Editing an antibody Fv against an F420-dependent oxidoreductase

The target is a TIGR03668 family PPOX class F420-dependent oxidoreductase from Streptosporangium.

Target sequence, possibly a single domain: MVEGVRLDLVEARSRFEAARVARLATVSEDNCPHLVPVTFAVVDEMIAIAIDHKPKSTVRLRRLANIAVNPQVSLLVDEYDDDWDRLWWVRADGHAQVREDGPERTRALEQLIARYGQYQEVPPTGPVILVHVTGWTGWSFR

Starting heavy chain (HC) and light chain (LC) variable domains, each numbered sequentially: VH: EVQLVESGGGVVQPGRSLRLSCAASGFTISSYETHWVRQAPGRGLEWVAVIYGGGSKTHYVDSVKGRFTISRDNSKNTLYLQMNSLRAEDTAVYFCASIKLTDEGFEAYWGQGTLVTVSS VL: DIQMTQSPSSLSASVGDRVTITCRASQSIIIFANWYQQKPGKAPNLLIFAASNLESGVPSRFSGSGSGTEFTLTISSLQPEDFAAYYCLQSLTLPYTFGQGTRLEIK

Folding the sequences together gives this model.
């Protein structure tokens, strides 16, 4: 990185919120990393992730098991372009909780359904992962 | 084609030691987390121990902690349970089970079990 | 440790009956409830994983439901081969724990 700009909190959060897919990192009980793409919504100081987004739904068991034993998670959004003046990334670091029911799950699902047409057609029925963000880190080439 | 076979069970006196083996075929045991589960005669199932595939991390039920050691020999595709200071309450059929949990699914394979009897 | 309380402990039923077995966890296990069938002298046989997912090769008359602390195994129309012991298992938090079992007997 020759010339880069640390994004301030407002800009980092704005770019994260505008992205459509993030990469969720979790760690297993035996310290193995796990990294998967997720759809998400930013709600106040939280990032909400639904489970169940495919026909004949898969339960996404690895990430749920990982969070139960280690709530430390990170989410990354980025943009690659061959014009490197357009490169940037934002990482959210935080602690995850899983909600199977209740008002926090309901509110999170409302935000997720508002963002994704597929969720409007087939609402998620599984748990929701809520990440309390403890830090935003952003970088851009220009 | 996928198979787990336990062996090494038998009758032993309290305080003695016994080593169980669980040989895997049709899959690579180090790619799975592998568990020992036991069942006392006429009783329900009890989880005993696990070894994870990614490393040497292990965990035990409290009643066997300090007495039992789970281990794996990847060159032989085999899991072991070293049981020291055996007690009457350790009498059970011991099953091994290999489990793989992913975001896409769940695999579980079980052996047929080996009987351990601890009596005077 | 998470306790799994299974009910009923035994059940008599006839071929063709609909049967329901329940399991209650002492704290949330999300969806990490699994159901096993065990016949005498045999290893446990997985029926349902992650609350509601049918294991490959298991007949469709078996189904599971629930999340959090309450889980249910249902057999929609009993067959002669279904008379066995049934166990739930929580697999979220070590030590993993089984329910005490349900014996399903022919009436």
């Amino acid at each position: 990185m020759v010339e880069g700009v640390r994004l301030d909190l407002v800009e980092a959060r704005s770019r994260f919120e505008a992205a459509r897919v993030a990469r969720l990192a979790t760690v297993s009980e035996d310290n193995c990393p796990h990294l998967v793409p997720v759809t998400f919504a930013v709600v106040d100081e939280m990032i909400a992730i639904a489970i169940d987004h495919k026909p004949k739904s898969t339960v996404r068991l690895r990430r749920l098991a990982n969070i139960a034993v280690n709530p430390q998670v990170s989410l990354l959004v980025d943009e690659y372009d061959d014009d490197w003046d357009r490169l940037w990334w934002v990482r959210a670091d935080g602690h995850a909780q899983v909600r199977e029911d209740g008002p926090e799950r309901t509110r999170a699902l409302e935000q997720l359904i508002a963002r994704y047409g597929q969720y409007q057609e087939v609402p998620p029925t599984g748990p929701v992962i809520l990440v309390h963000v403890t830090g935003w880190t952003g970088w851009s080439f220009r | 084609e996928v198979q787990l076979v336990e062996s090494g069970g038998g009758v032993v006196q309290p305080g003695r030691s016994l080593r169980l083996s669980c040989a895997a075929s049709g899959f690579t045991i180090s790619s799975y987390e592998t568990h020992w589960v036991r069942q006392a005669p006429g009783r329900g199932l009890e989880w005993v121990a696990v070894i994870y595939g990614g490393g040497s991390k292990t965990h035990y039920v409290d009643s066997v902690k300090g007495r039992f050691t789970i281990s794996r020999d990847n060159s032989k595709n085999t899991l072991y349970l070293q049981m020291n200071s055996l007690r009457a309450e350790d009498t059970a059929v011991y099953f091994c089970a290999s489990i793989k949990l992913t975001d896409e699914g769940f695999e579980a394979y079980w052996g047929q079990g080996t009987l351990v009897t601890v009596s005077s | 440790d998470i306790q799994m309380t299974q009910s009923p402990s035994s059940l008599s039923a006839s071929v063709g009956d609909r049967v329901t077995i329940t399991c209650r966890a002492s704290q949330s296990i999300i969806i990490f409830a699994n159901w096993y069938q065990q016949k005498p002298g045999k290893a446990p046989n997985l029926l349902i994983f992650a609350a509601s997912n049918l294991e490959s090769g298991v007949p469709s008359r078996f189904s599971g439901s629930g999340s959090g602390t309450e889980f249910t195994l249902t057999i929609s129309s009993l067959q002669p081969e279904d008379f066995a012991a049934y166990y739930c298992l929580q697999s979220l938090t070590l030590p993993y724990t089984f329910g005490q079992g349900t014996r399903l007997e022919i009436k």

All structures and binding outcomes here come from computed models of the complex, and none has been measured.

1. The first variant is HC Y52W + LC I30L + LC S91A + LC L94T. HC Tyr52, in CDR-H2, rests against target Glu29 and Asp30. LC Ile30, in CDR-L1, contacts target Val98, Glu100 and Pro127, and its backbone hydrogen bonds to Glu100. In CDR-L3, LC Ser91 has no consistent partner and LC Leu94 only grazes target Glu29. The combination ranks higher, and all four edits carry forward. LC Thr94 now sits against Glu29 and hydrogen bonds to it through both side chain and backbone. HC Trp52 keeps the same partners, LC Leu30 keeps only Val98, and LC Ala91 stays unengaged. Among other shifts, HC Thr102 gains a backbone hydrogen bond with target Arg62, while LC Ser28 loses its bond to Glu100. A hydroxyl plausibly suits acidic Glu29 better than a hydrocarbon does, but no single edit can take the credit.

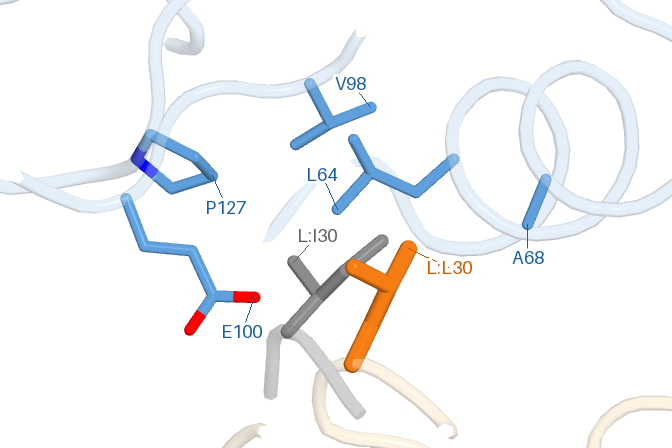
LC I30L near target Val98, Glu100 and Pro127, with the old side chain in gray, the new one in orange and target residues in blue. These views use one predicted model apiece and draw its polar contacts as dashes; the text counts only contacts that most of the models share.

2. LC T93S removes a methyl group from a CDR-L3 threonine that hydrogen bonds to target Glu29. The edit is predicted to be tolerated, with no clear gain, so Thr93 stays. Serine only brushes target Glu29 and Val69, which suggests that this particular hydrogen bond contributes little.

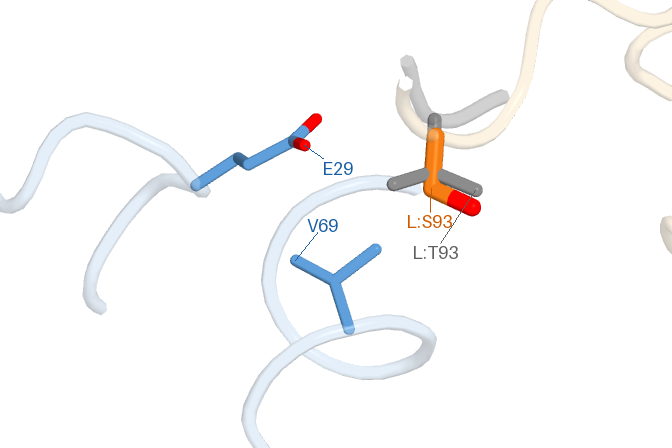
LC T93S beside target Glu29 and Val69.

3. Next comes HC D103W + LC L30N. HC Asp103, in CDR-H3, contacts target His34, Arg60 and Arg63, hydrogen bonds with the backbone from Leu61 to Arg63, and forms a salt bridge with Arg63. LC Leu30 touches target Val98. The calculation strongly disfavors the pair, and it is dropped. The antibody cannot be placed reliably, so there are no new contacts to read. Replacing a compact carboxylate with a bulky, neutral indole probably disrupts the polar network, although putting a polar group beside Val98 may also matter.

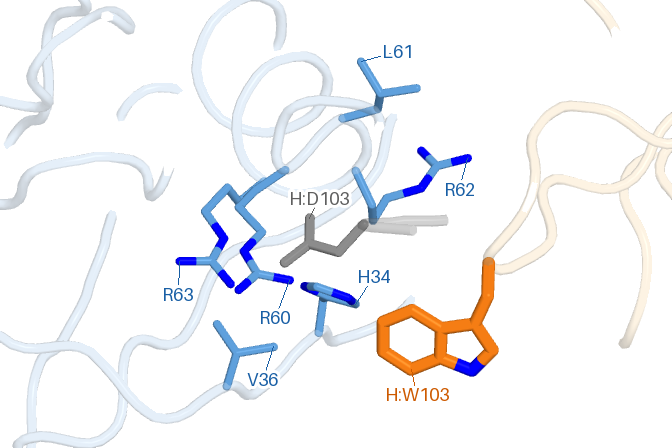
HC D103W laid onto the earlier design's pose, among target His34, Val36 and Arg60 to Arg63.

4. HC E107F puts an aromatic ring in place of a CDR-H3 glutamate that has no consistent target contact. This variant ranks lower than the best design so far and is set aside. Phe107 finds no steady partner either. HC Glu104 loses its backbone hydrogen bond to target Thr58, while HC Asp103 gains a bond to the backbone of target Leu61. An indirect effect on loop shape is possible, but the contacts give no clear explanation.

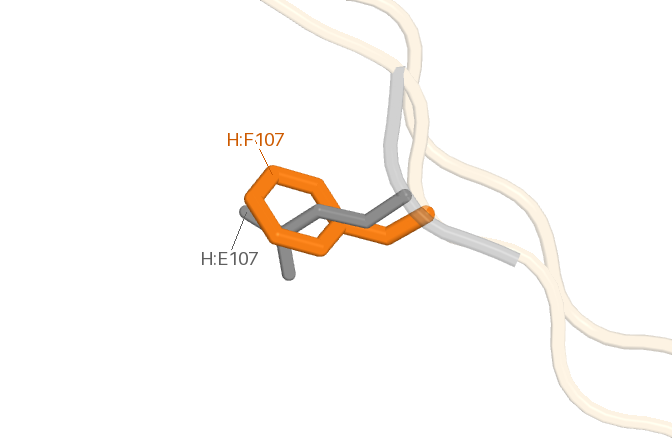
HC E107F, with no target residue near enough to draw.

5. HC L101P + LC F49L changes two residues that meet target Leu61. HC Leu101, in CDR-H3, also lies against target Arg62 and hydrogen bonds to it through its backbone, while the framework residue LC Phe49 also touches target Thr58. The pair is predicted to be severely damaging and is not kept. No dependable binding geometry emerges. Proline restricts the backbone and lacks an amide hydrogen, so it may distort the loop, and leucine offers less surface than phenylalanine. Either edit could be responsible.

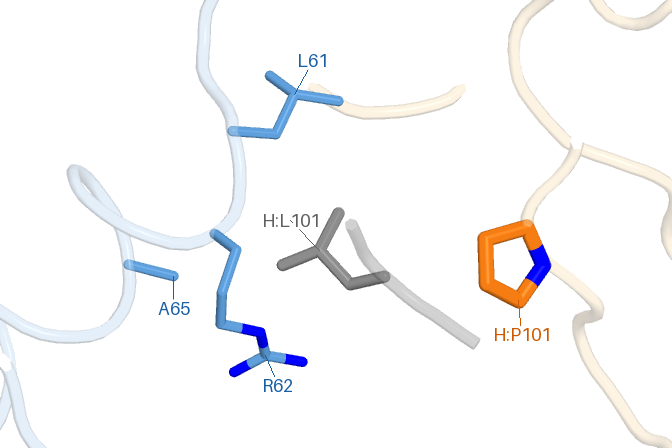
HC L101P overlaid on the earlier design's pose, with target Leu61, Arg62 and Ala65.

6. This variant combines HC L101M + LC F32I + LC N53S + LC T93S. HC Leu101 contacts target Leu61 and Arg62, and LC Phe32, in CDR-L1, covers Leu61, Leu64 and Ala65 on the target helix. LC Asn53, in CDR-L2, touches target Thr58, and LC Thr93 bonds to target Glu29. The set ranks far lower, leaving the best design so far unchanged. The modelled complex is too uncertain to interpret. Since T93S alone is tolerated, suspicion falls on the other edits or their combination, with loss of the ring over the helix one plausible contributor.

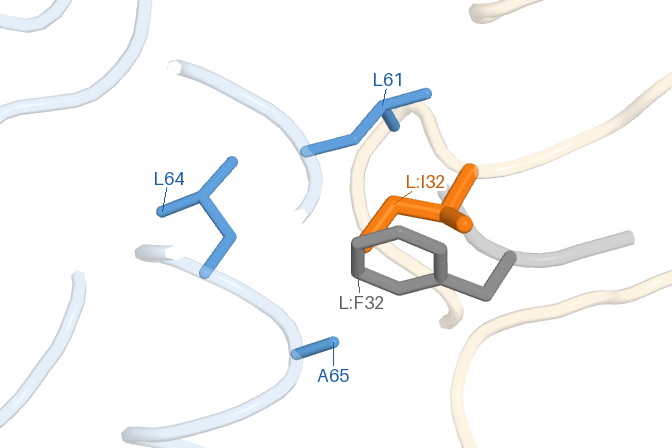
LC F32I with target Leu61, Leu64 and Ala65.

7. HC L101Y + HC D103Q alters two CDR-H3 residues: the leucine against target Leu61 and Arg62, and the aspartate paired with target Arg63. The variant is heavily disfavored by the calculation and is discarded. Its position on the target is unresolved. Glutamine can hydrogen bond, but it is longer than aspartate and cannot form a salt bridge, while tyrosine may crowd the helix. The two effects cannot be separated here.

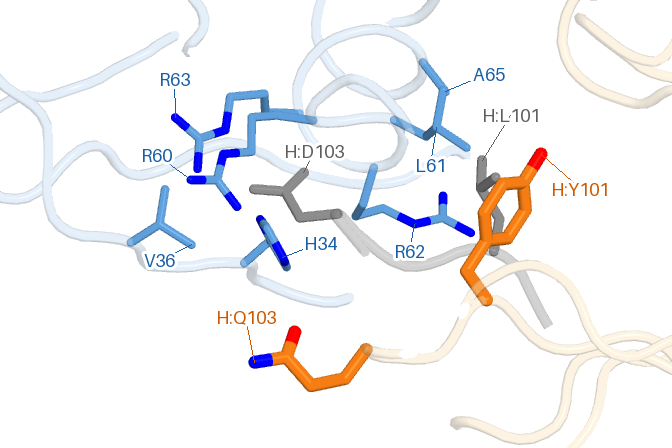
HC L101Y + HC D103Q laid onto the earlier design's pose, near target His34, Arg60 to Arg63 and Ala65.

8. HC G55S adds a small polar side chain in CDR-H2, where glycine makes no lasting contact with the target. The edit is predicted to be advantageous and joins the best design so far. Ser55 nestles against target Asp30 and hydrogen bonds to it. HC Lys57 shifts its hydrogen bond from the backbone of target Glu29 to that of Asp30, and LC Leu30 and LC Leu92 pick up target Ala68 and Val69, respectively. The likely benefit is a short hydrogen bond donor within reach of the acidic loop.

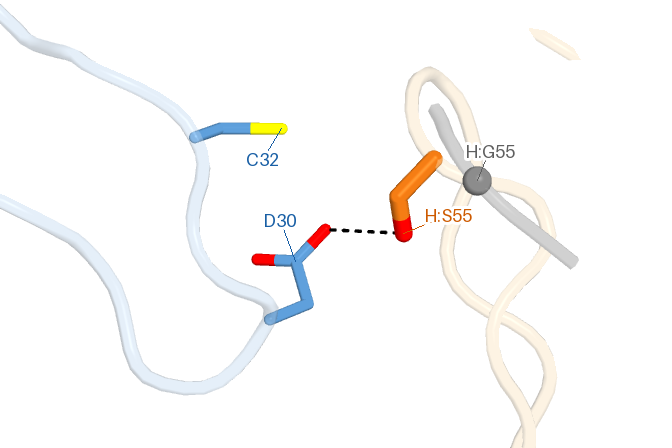
HC G55S beside target Asp30 and Cys32.

9. HC S55Y + HC T102Y replaces the serine bonded to target Asp30 and a CDR-H3 threonine whose backbone pairs with that of target Arg62. The result ranks lower, so Ser55 and Thr102 remain. Tyr55 has no consistent contact, and Tyr102 only skims target Leu61 and Arg62. Both hydrogen bonds are gone, suggesting that the large rings fit these sites poorly even though tyrosine also carries a hydroxyl. How much each edit costs is unknown.

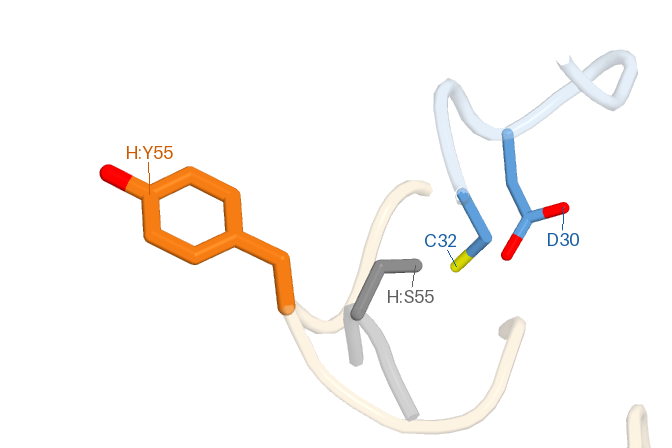
HC S55Y near target Asp30 and Cys32.

10. HC L101M + HC G105D edits CDR-H3 where Leu101 meets target Leu61 and Arg62 and where Gly105 grazes target Thr58. The calculation favors this variant, which becomes the best design so far. Met101 keeps leucine's contacts, including the backbone hydrogen bond, and Asp105 still only grazes Thr58, so the contacts do not explain the gain. Methionine's flexibility or an extra negative charge near an arginine-rich surface might help, but neither is tested alone.

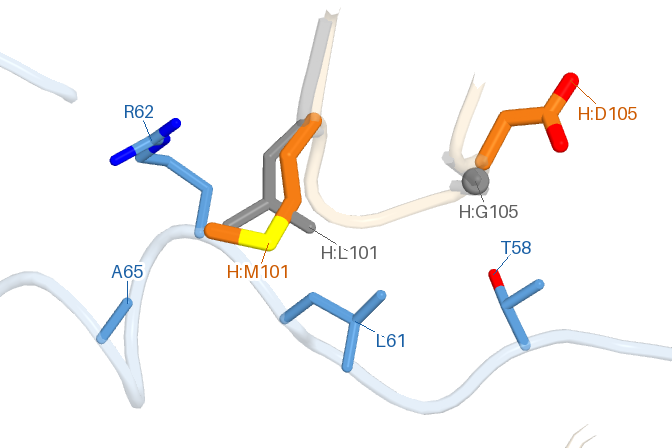
HC L101M + HC G105D with target Thr58, Leu61, Arg62 and Ala65.

11. LC F32I is now tried by itself, replacing the ring that spans target Leu61, Leu64 and Ala65. It is predicted to be damaging, and Phe32 is retained. Ile32 reaches only Ala65. LC Leu30 and LC Ile31 pick up Leu64 and Leu61, respectively, but LC Phe49 loses Leu61. A smaller, branched side chain apparently cannot cover this helix face as a broad ring does, despite being hydrophobic.

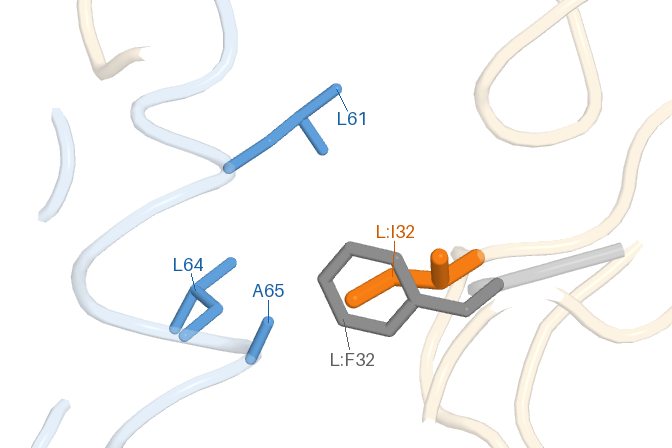
LC F32I against target Leu61, Leu64 and Ala65.

12. LC N53S shortens a CDR-L2 residue that now only brushes target Thr58. The ranking is essentially unchanged, and the edit is not adopted. Ser53 makes the same marginal contact, as one would expect of a peripheral position where either small polar residue will do.

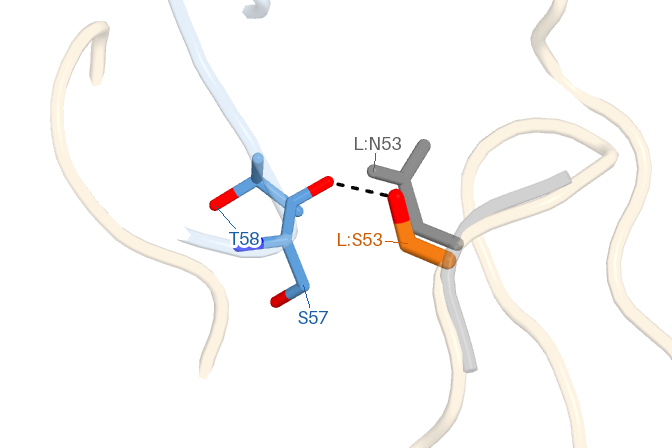
LC N53S near target Ser57 and Thr58.

13. In HC D103E + LC F32I, the aspartate being replaced contacts target Arg60, bonds to the backbone of Arg62 and Arg63, and forms the Arg63 salt bridge. The phenylalanine covers target Leu61, Leu64 and Ala65. This pair ranks far lower and is dropped. HC Glu103 keeps the salt bridge and gains a backbone bond with Leu61, but loses the bond to Arg62. LC Ile32 again reaches only Ala65, and a new salt bridge from HC Asp105 to target Lys56 does not compensate. The drop exceeds that for F32I alone, suggesting that length matters at HC position 103 even when charge is preserved.

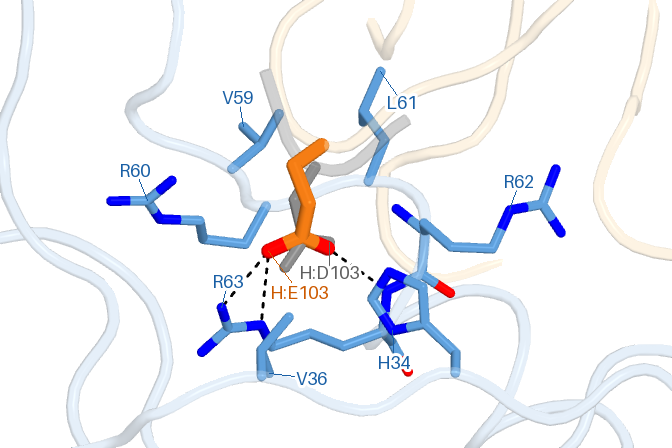
HC D103E among target His34, Val36 and Val59 to Arg63.

14. HC K57R + LC N53S exchanges a CDR-H2 lysine resting on target Asp30 and the asparagine that grazes target Thr58. The calculation is about neutral on the pair, so neither edit is carried forward. HC Arg57 adds a hydrogen bond to the Asp30 backbone and a contact with target Asn31, while LC Ser53 stays marginal. Since N53S alone is also neutral, arginine's extra contacts seem to add little.

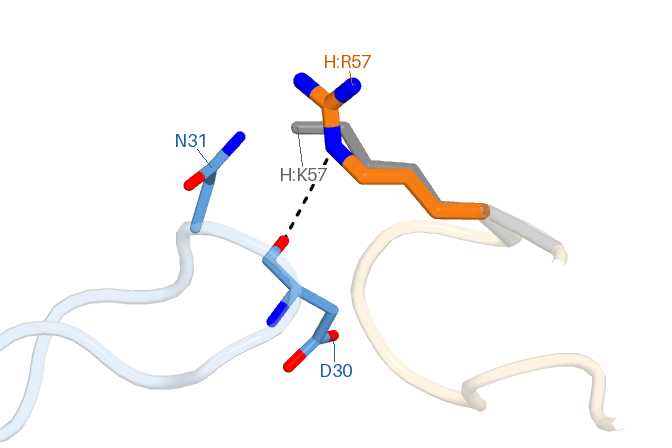
HC K57R beside target Asp30 and Asn31.

The best design overall is variant 10, which carries HC Y52W + G55S + L101M + G105D and LC I30L + S91A + L94T. It ranks far higher than the starting antibody, and its interface is predicted with confidence.

Final sequences: VH: EVQLVESGGGVVQPGRSLRLSCAASGFTISSYETHWVRQAPGRGLEWVAVIWGGSSKTHYVDSVKGRFTISRDNSKNTLYLQMNSLRAEDTAVYFCASIKMTDEDFEAYWGQGTLVTVSS VL: DIQMTQSPSSLSASVGDRVTITCRASQSILIFANWYQQKPGKAPNLLIFAASNLESGVPSRFSGSGSGTEFTLTISSLQPEDFAAYYCLQALTTPYTFGQGTRLEIK

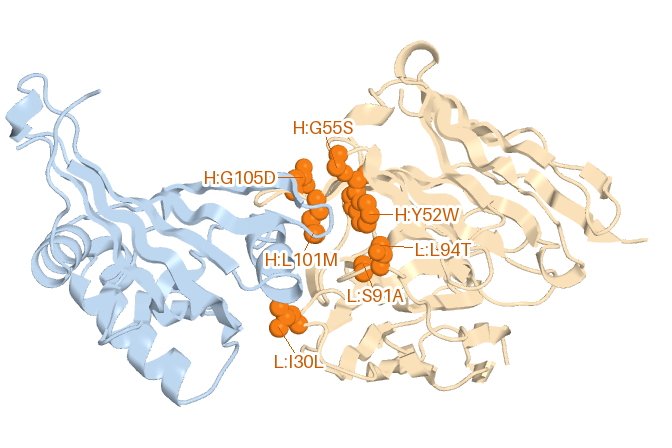
The final complex, with the target in pale blue, the antibody in pale orange and side chains that differ from the start as orange spheres.

The predictions favor a binder that serves three parts of this target. At the basic stretch from Arg60 to Arg63, they favor a short acid, HC Asp103, which engages both the backbone and the charge of Arg63. HC Glu104 pairs with target Arg60, and a flexible nonpolar residue, methionine or leucine, fits at HC position 101. On the target helix's hydrophobic face, they favor the aromatic LC Phe32, supported by LC Phe49, Ala50, Leu30 and Leu92. At the target's acidic Glu29 and Asp30, they favor small hydroxyl residues, HC Ser55 and probably LC Thr94, alongside a ring at HC position 52.

Conservative edits are predicted to be tolerated at HC position 57 and LC positions 53 and 93. The calculations argue against isoleucine at LC position 32 and phenylalanine at HC position 107. On the weaker evidence of combined edits, they also discourage lengthening or neutralizing HC Asp103, proline or tyrosine at HC position 101, tyrosine at HC positions 55 and 102, and leucine at LC position 49.